# Editing a minibinder against a DUF1795 protein

The surface this binder covered, on a DUF1795 domain-containing protein from Nitrosospira multiformis, consisted of exposed strands beside a short helix and loop, mixing aromatic and aliphatic side chains with a few charges. The 69-residue starting design lay across it with four helices and a connecting loop. All structures and changes in binding described here were predicted, and none was measured.

Target: MAAERTLGPDGPPLAYPIQEVNLHLIRQAGNAAFPVQRISLSGKGSATFERGNELLQVAYPTAELIDLLNELYKIRFFELPSQYTTRYSVFLKEDGMIATSALRMMDTGSTRICFAVTGYEKCITYGRDGPHDLENIVNRVFDDIEKQVKRK

Starting design: NDPEERRYRVHNQTLIHFIGKYLRGEISDERFDDLAEWAMEQEGETEAQPEIVKAAKKIRRELRKRAAA

Predicted structure:
């Protein structure tokens, strides 16, 4: 049976082995008082948490990674825009046309989450205007990892 | 700063993204309904969002009519 491994620019392959998966989550507050935090999750079984001078090996079992991937699919992660850092607005004009305006956001902090498999990568970067469900997923992953570090 | 324009202004980046794809013909009517509904749930209240979605559908219908002529 031929694999349904089709790599389109609009989404990941229909099927891929878990061992190819890499997730990277990066969070920064936009000031020097709070260090950049990085989580790296691998389908090969390794996971790390980096905060300031600390680089720690952490546990992220395959079952939890699969659950996280399912949540990303549920919120349509692969269909979302890749950035929320340029703020747009639209409004309805009197002639029935839709008008667009743009406002550049000043950096006050940012979050970036990336999914990668062989031949496909999707990242989303947001500041304070990320979709609610994506923000919740990312915050939960950081919370879960931070609890492991504190237990030691 | 027309009060009527402010009443119909939308800042929801996810919804704006999907409106763009829809007007370009990249997603179907049915799929756009699902995506727009989800996008509206992701941000706080705004009365303008359903009106902008309606306007996008009207514009898309007009674009299809012009292409068929």
């Amino acid at each position: 049976m031929a694999a349904e491994r089709t790599l389109g620019p609009d989404g990941p392959p229909l099927a891929y082995p878990i061992q190819e998966v890499n997730l990277h989550l990066i969070r920064q507050a936009g000031n020097a008082a709070f260090p950049v935090q990085r989580i790296s999750l691998s389908g090969k079984g390794s996971a790390t948490f980096e905060r300031g001078n600390e680089l720690l090996q952490v546990a992220y079992p395959t079952a939890e990674l699969i659950d996280l991937l399912n949540e990303l699919y549920k919120i349509r992660f692969f269909e979302l825009p890749s950035q929320y850092t340029t703020r747009y607005s639209v409004f309805l004009k009197e002639d029935g046309m839709i008008a667009t305006s743009a406002l550049r956001m000043m950096d006050t902090g940012s979050t970036r989450i990336c999914f990668a498999v062989t031949g496909y990568e999707k990242c989303i970067t947001y500041g304070r205007d990320g979709p609610h469900d994506l923000e919740n997923i990312v915050n939960r992953v950081f919370d879960d990892i931070e609890k492991q570090v504190k237990r030691k | 700063n027309d009060p009527e324009e402010r009443r119909y202004r939308v800042h929801n980046q996810t919804l704006i993204h999907f409106i763009g794809k829809y007007l370009r013909g990249e997603i179907s009517d049915e799929r756009f309904d699902d995506l727009a509904e989800w996008a509206m749930e992701q941000e706080g209240e705004t009365e303008a969002q359903p009106e902008i979605v309606k306007a996008a559908k009207k514009i898309r219908r007009e674009l299809r009519k012009r292409a068929a002529a």

Each mutant was built on, and compared with, the current lead, meaning the best design up to that point. Residues belong to the binder unless assigned to the target.

## R9I and A55M

When R9I and A55M were modeled, the complex was destabilized. Loop residue Arg9 had hydrogen-bonded to target Ser89 and packed against target Phe91, while Ala55 in helix 4 met target Leu92. The mutant could not be placed reliably. Isoleucine cannot make that hydrogen bond, and methionine may have been too bulky.

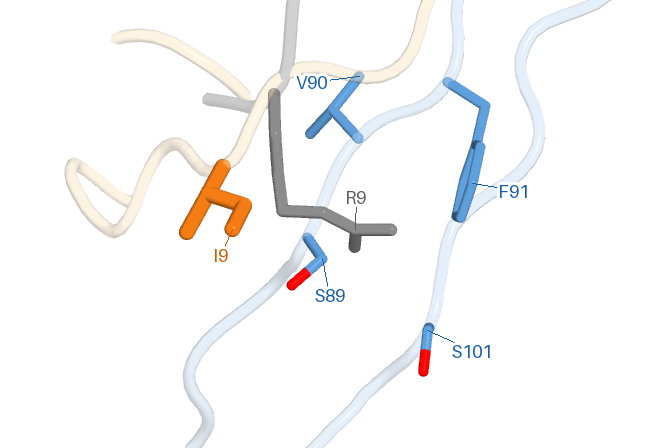
R9I beside target Ser89, Val90, Phe91 and Ser101, with the old side chain gray, the new one orange and target residues blue. In every panel, a dashed line is a polar contact in that particular model; only those that persist from model to model count as bonds in the text.

## I16F and L23F

I16F with L23F seemed to hurt predicted binding. In helix 2, Ile16 had rested against target Tyr88 and Val90, and Leu23 had grazed target Ile98. No dependable pose emerged, though a rigid ring may have fitted poorly where isoleucine sat.

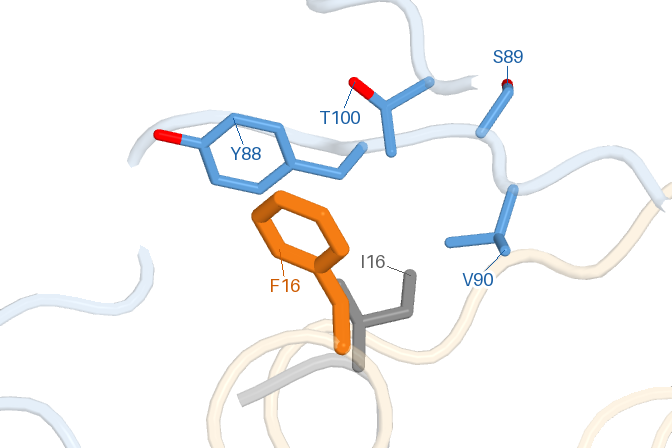
I16F with target Tyr88, Ser89, Val90 and Thr100.

## R9Y and I16Y

The R9Y and I16Y mutant was predicted to bind less strongly than the current lead. Both original side chains had gripped the target strand running from Tyr88 to Phe91. The new placement was uncertain, but tyrosine lacks arginine's flexibility and is much broader than isoleucine.

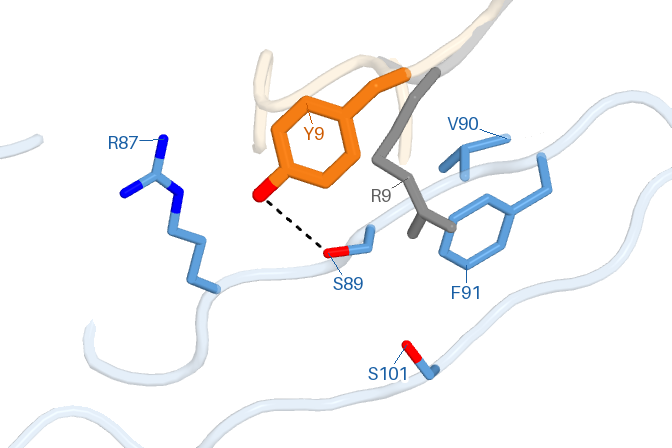
R9Y with target Arg87, Ser89, Val90, Phe91 and Ser101.

## V10N and T14G

Modeling V10N and T14G destabilized the complex severely. Loop residue Val10 had paired backbones with target Val90, and Thr14 in helix 2 had hydrogen-bonded to target Tyr84. No trustworthy pose remained. Glycine removes the hydroxyl and loosens helices, while asparagine favors strand geometry less than valine, so either could have contributed.

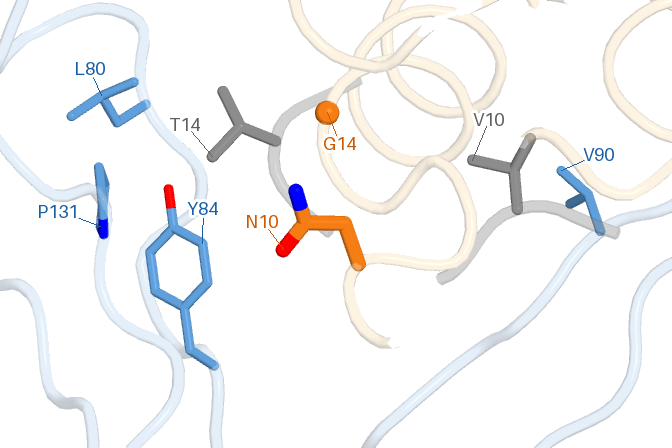
V10N and T14G laid onto the earlier pose, with target Leu80, Tyr84, Val90 and Pro131.

## F18L and I52V

F18L with I52V appeared very damaging to predicted binding. Phe18 in helix 2 had packed against target Glu79, and Ile52 in helix 4 against target Val90, Phe91 and Leu92. The mutant's position was unresolved, but both edits shrank hydrophobic side chains and perhaps left gaps.

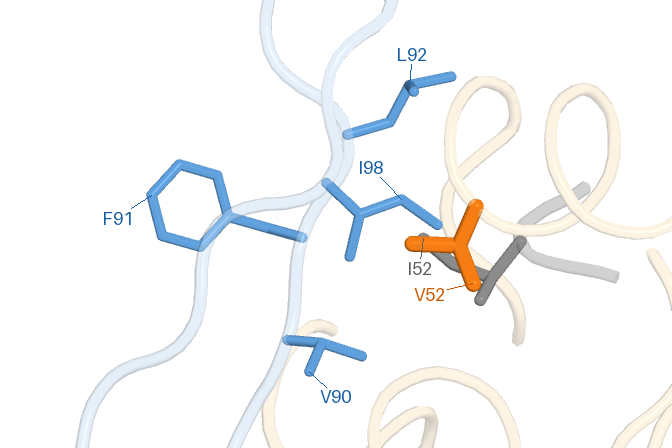
I52V laid onto the earlier pose, with target Val90, Phe91, Leu92 and Ile98.

## E43R and A55L

With E43R and A55L, weaker binding was expected than for the current lead. Glu43 in helix 3 had made no lasting target contact, whereas Ala55 touched target Leu92. The pose was again unreliable. Crowding at position 55 would fit both leucine and methionine, although the charge reversal could also have mattered.

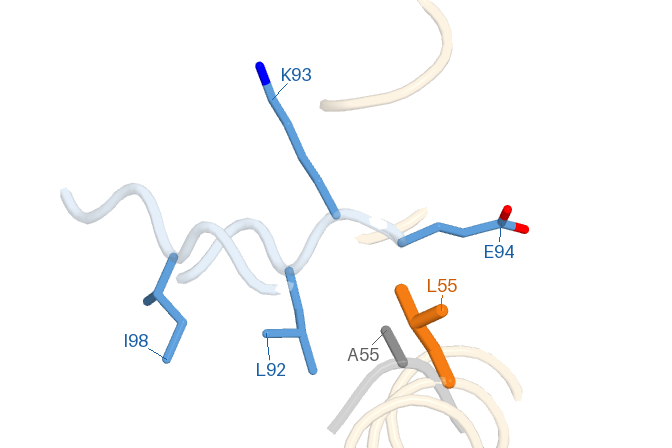
A55L with target Leu92, Lys93, Glu94 and Ile98.

## P50R and L63Q

When P50R and L63Q were modeled, the complex was stabilized, and this mutant became the current lead. Neither helix 4 position held a steady target contact before or after, although Leu35 moved its packing from target Arg76 to Glu79. The contacts did not explain the gain, which may have arisen within the binder.

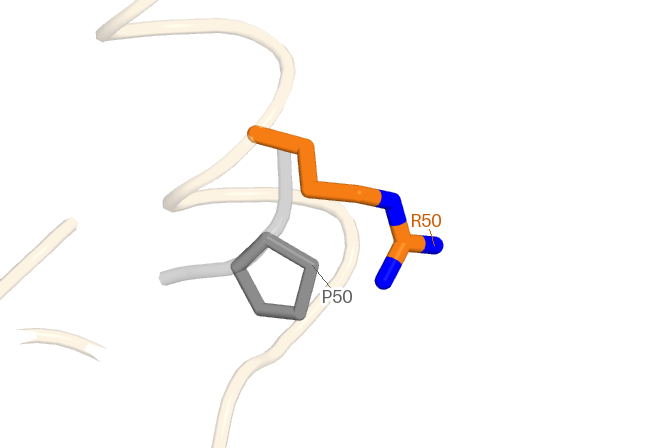
P50R, with no target residue close enough to be drawn.

## T14N

T14N seemed to help predicted binding and was carried forward. Asn14 kept threonine's hydrogen bond to target Tyr84, and His17 recovered the starting design's bond to the backbone of target Glu79. The amide's longer reach may have let helix 2 sit more comfortably against this target loop.

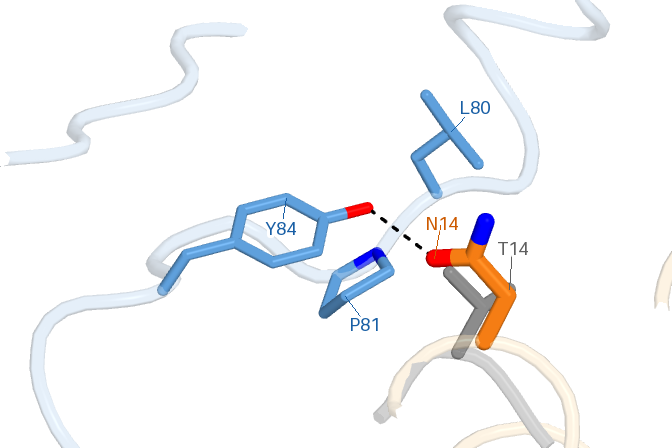
T14N with target Leu80, Pro81 and Tyr84.

## Y8M and K58R

The Y8M and K58R mutant was predicted to bind more strongly than the current lead, and replaced it. In helix 1, Tyr8 had brushed target Val90, Phe91 and Leu92; Met8 brushed only the first two. In helix 4, Lys58 had lacked a steady partner, but Arg58 packed against target Gly96 and hydrogen-bonded to its backbone. Guanidinium suits an exposed carbonyl, although this edit was never tested alone.

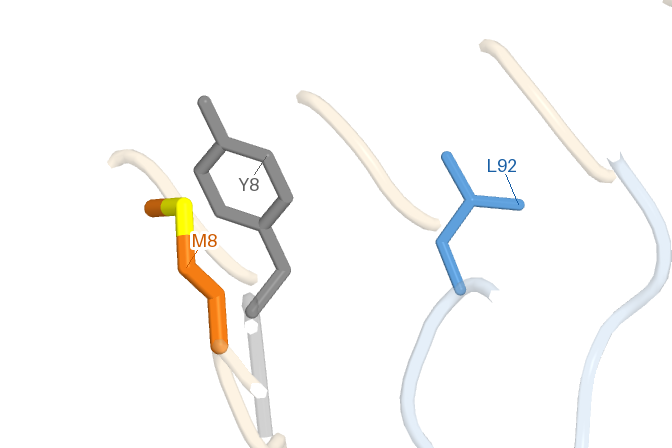
Y8M beside target Leu92.

## I27F and A56Q

In the model, I27F and A56Q strongly destabilized the complex. Loop position 27 skimmed target Asp10 before and after. In helix 4, Ala56 had grazed target Ile98, whereas Gln56 bonded to the backbone of target Gly96.

The binder shifted, and Arg6 gained a backbone bond to target Gly130 and a salt bridge to target Glu135. However, Arg9 left target Ser89 and Phe91 and approached the like-charged target Arg87, while Val10 lost its backbone pairing. The new bonds apparently could not compensate for losing the strand.

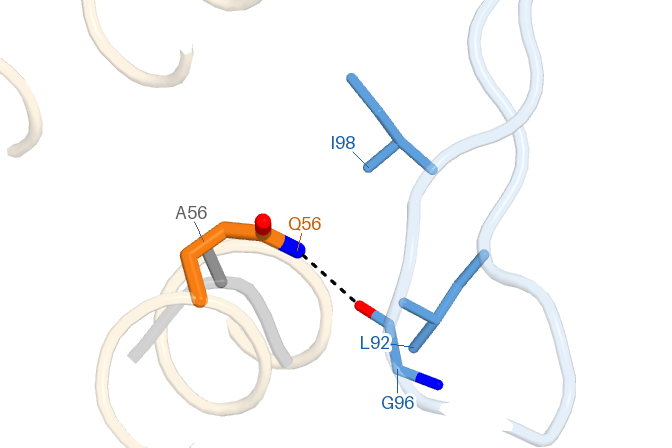
A56Q with target Leu92, Gly96 and Ile98.

## D2T and G20H

D2T with G20H looked helpful to predicted binding, and both edits were kept. Position 2, near the amino terminus, had no steady target contact in either form. Gly20 in helix 2 had none either, but His20 packed against target Thr100 and hydrogen-bonded to it. Filling that space with a polar ring plausibly drove the gain, despite Leu35 losing an intermittent contact with target Arg76.

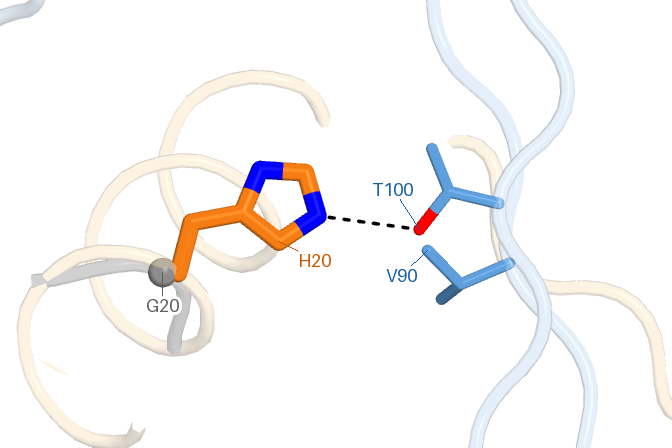
G20H with target Val90 and Thr100.

## N14Y and K21W

The N14Y and K21W mutant was expected to bind far less strongly than the current lead. Tyr14 traded the hydrogen bond to target Tyr84 for packing on target Leu80 and Pro131. In helix 2, Lys21 had grazed target Asp10, while Trp21 lay against target Glu79, Leu80 and Pro81.

His17 and Phe18 gained packing too, but Gln13 lost its packing on target Tyr84 and Tyr88, and His17 lost its backbone bond. The large rings probably disturbed how helix 2 was seated.

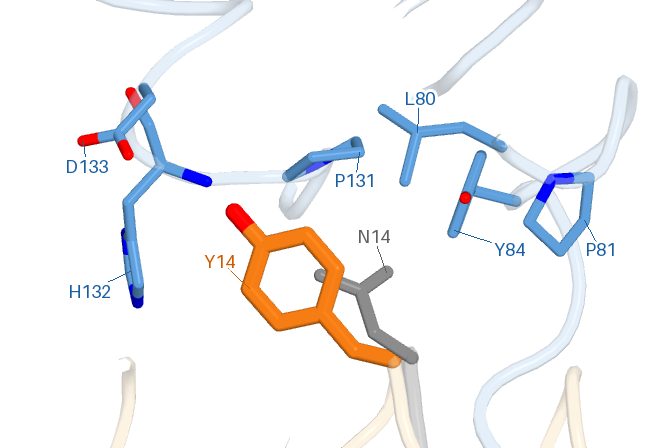
N14Y with target Leu80, Pro81, Tyr84, Pro131, His132 and Asp133.

## P3F and V10I

When P3F and V10I were modeled, the complex was essentially unaffected, and neither edit was kept. Position 3 in helix 1 still had no steady partner. Ile10, branched like valine, preserved both packing and backbone pairing with target Val90. Met8 gained a backbone bond to target Leu92, perhaps offsetting the lost contacts of Arg9 with target Ser101 and Ile52 with target Leu92.

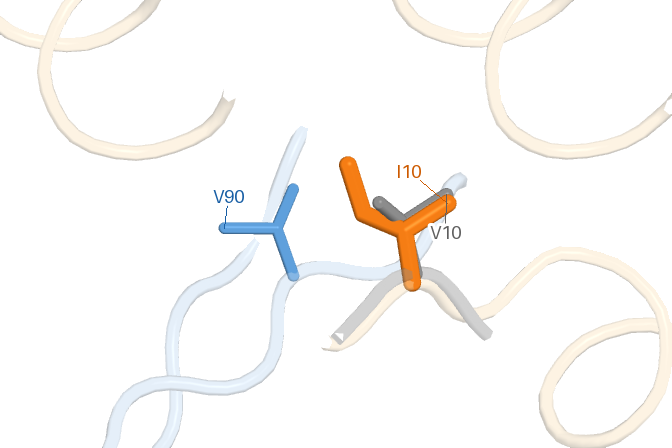
V10I beside target Val90.

## L23I

L23I seemed neutral for predicted binding, so the current lead stood. Both isomers only skimmed target Ile98 from helix 2, presumably leaving little to gain or lose.

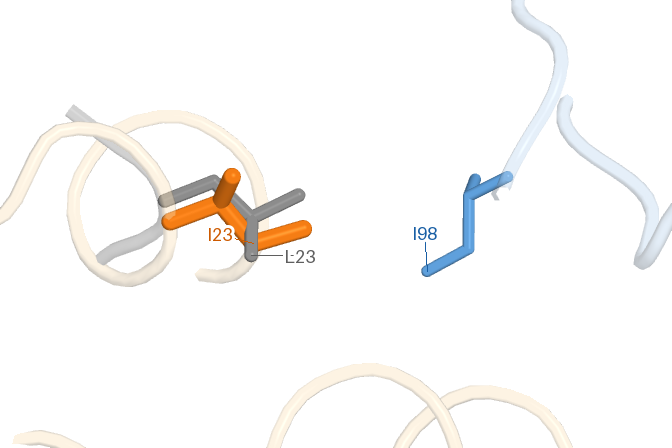
L23I beside target Ile98.

## Q13L and H17R

With Q13L and H17R, predicted binding fell far below that of the current lead. In helix 2, Gln13 had packed against target Tyr84, Arg87 and Tyr88 and bonded to the Tyr88 backbone. His17 had touched target Pro81 and bonded to the backbone of target Glu79. No credible pose was found, but leucine cannot replace the amide's bond, and arginine may have overreached.

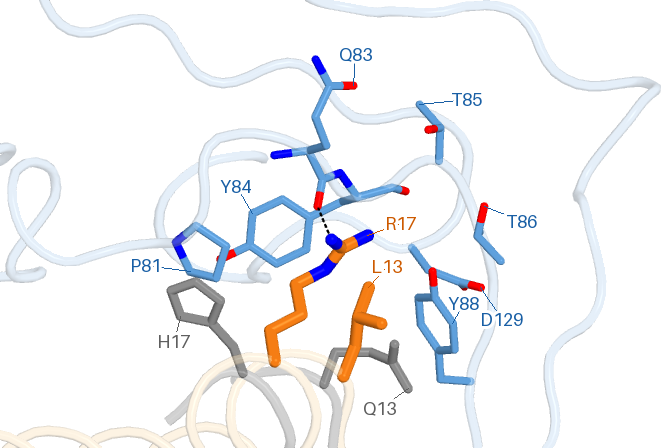
Q13L and H17R with target Pro81, Gln83, Tyr84, Thr85, Thr86, Tyr88 and Asp129.

## F18L and A56F

Modeling F18L and A56F greatly destabilized the complex and left its arrangement uncertain. Phe18 had packed against target Glu79, and Ala56 had lain just within reach of target Ile98. Each position had now featured in two large losses, suggesting a need for the ring at 18 and little room at 56, though neither was isolated.

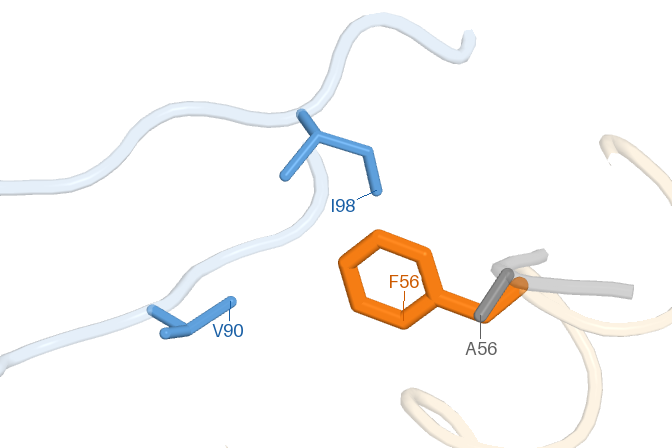
A56F with target Val90 and Ile98.

## R9Q and Q13A

R9Q with Q13A appeared to hurt predicted binding. Gln9 still packed against target Phe91 but lost arginine's hydrogen bonds to target Ser89 and Ser101. Ala13 retained only the contact with target Tyr84, giving up target Arg87 and Tyr88. Both replacements were probably too short to reach their polar partners.

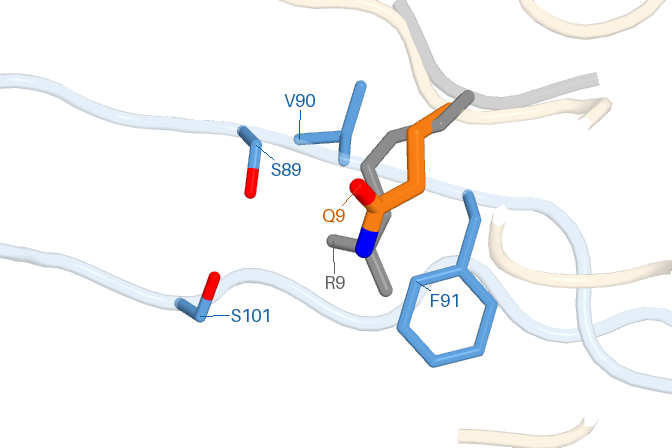
R9Q with target Ser89, Val90, Phe91 and Ser101.

## I16L and K21W

The I16L and K21W mutant was predicted to bind much less strongly than the current lead. Leu16 kept target Tyr88 and Val90 but lost target Ser89, and Trp21 again reached target Leu80 and Pro81.

His17 gained packing on target Tyr88, and Arg31 a salt bridge to target Asp10, but Asp34 approached the like-charged target Glu79. Arg9 lost its Ser89 packing and Ser101 bond, and Val10 its Val90 packing. Tryptophan may have pried the binder off the strand, although leucine's shape could have contributed.

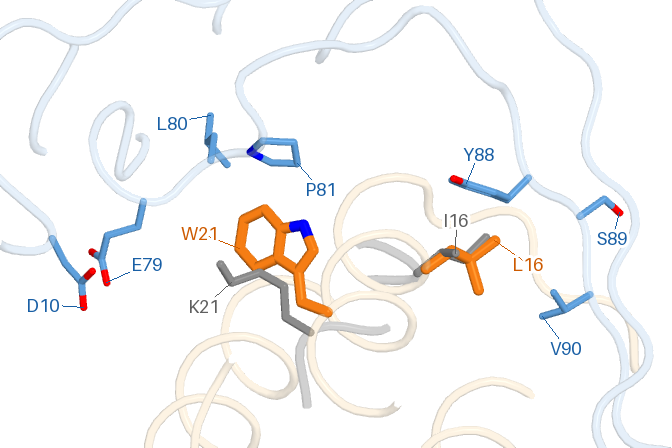
I16L and K21W with target Asp10, Glu79, Leu80, Pro81, Tyr88, Ser89 and Val90.

## The final design and the target's preferences

The best design carried D2T, Y8M, T14N, G20H, P50R, K58R and L63Q. It was predicted to bind far better than the start, with a confidently modeled interface.

Final design: NTPEERRMRVHNQNLIHFIHKYLRGEISDERFDDLAEWAMEQEGETEAQREIVKAAKRIRREQRKRAAA

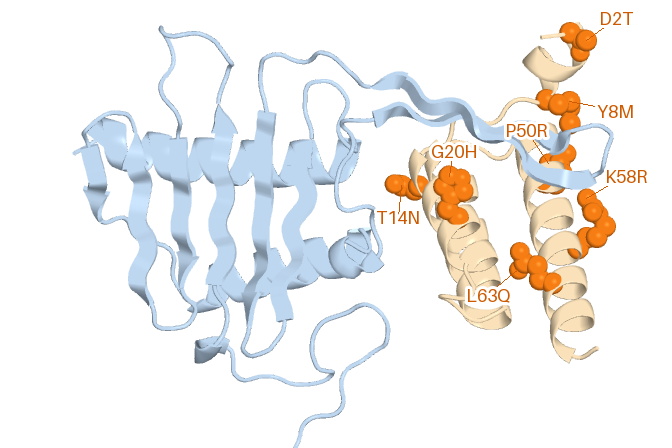
The final complex, with the target pale blue, the binder pale orange and side chains that differ from the start as orange spheres.

The predictions favored a close hold on the target strand from Tyr88 to Leu92. Arg9 supplied long-reaching hydrogen bonds, valine or isoleucine at 10 paired backbones, Gln13 bonded through its amide, and Ile16 and Ile52 provided branched hydrophobic packing. Around this core they favored polar side chains matched to a partner: Asn14 for target Tyr84, His17 for the target Glu79 backbone, His20 for target Thr100 and Arg58 for target Gly96.

Phe18, Leu35 and Trp38 covered the target's helical patch, where Arg31 and Asp34 formed salt bridges to target Glu79 and Arg76. Ile59 packed against target Met97 and Ile98.

The predictions disfavored rings at 14 and 16, tryptophan at 21, anything tried in place of alanine at 55 and 56, and replacing Arg9, Gln13 or Phe18. These cautions all came from paired edits, so individual blame remained uncertain. Added contacts went with predicted gains only when the hold on the strand survived.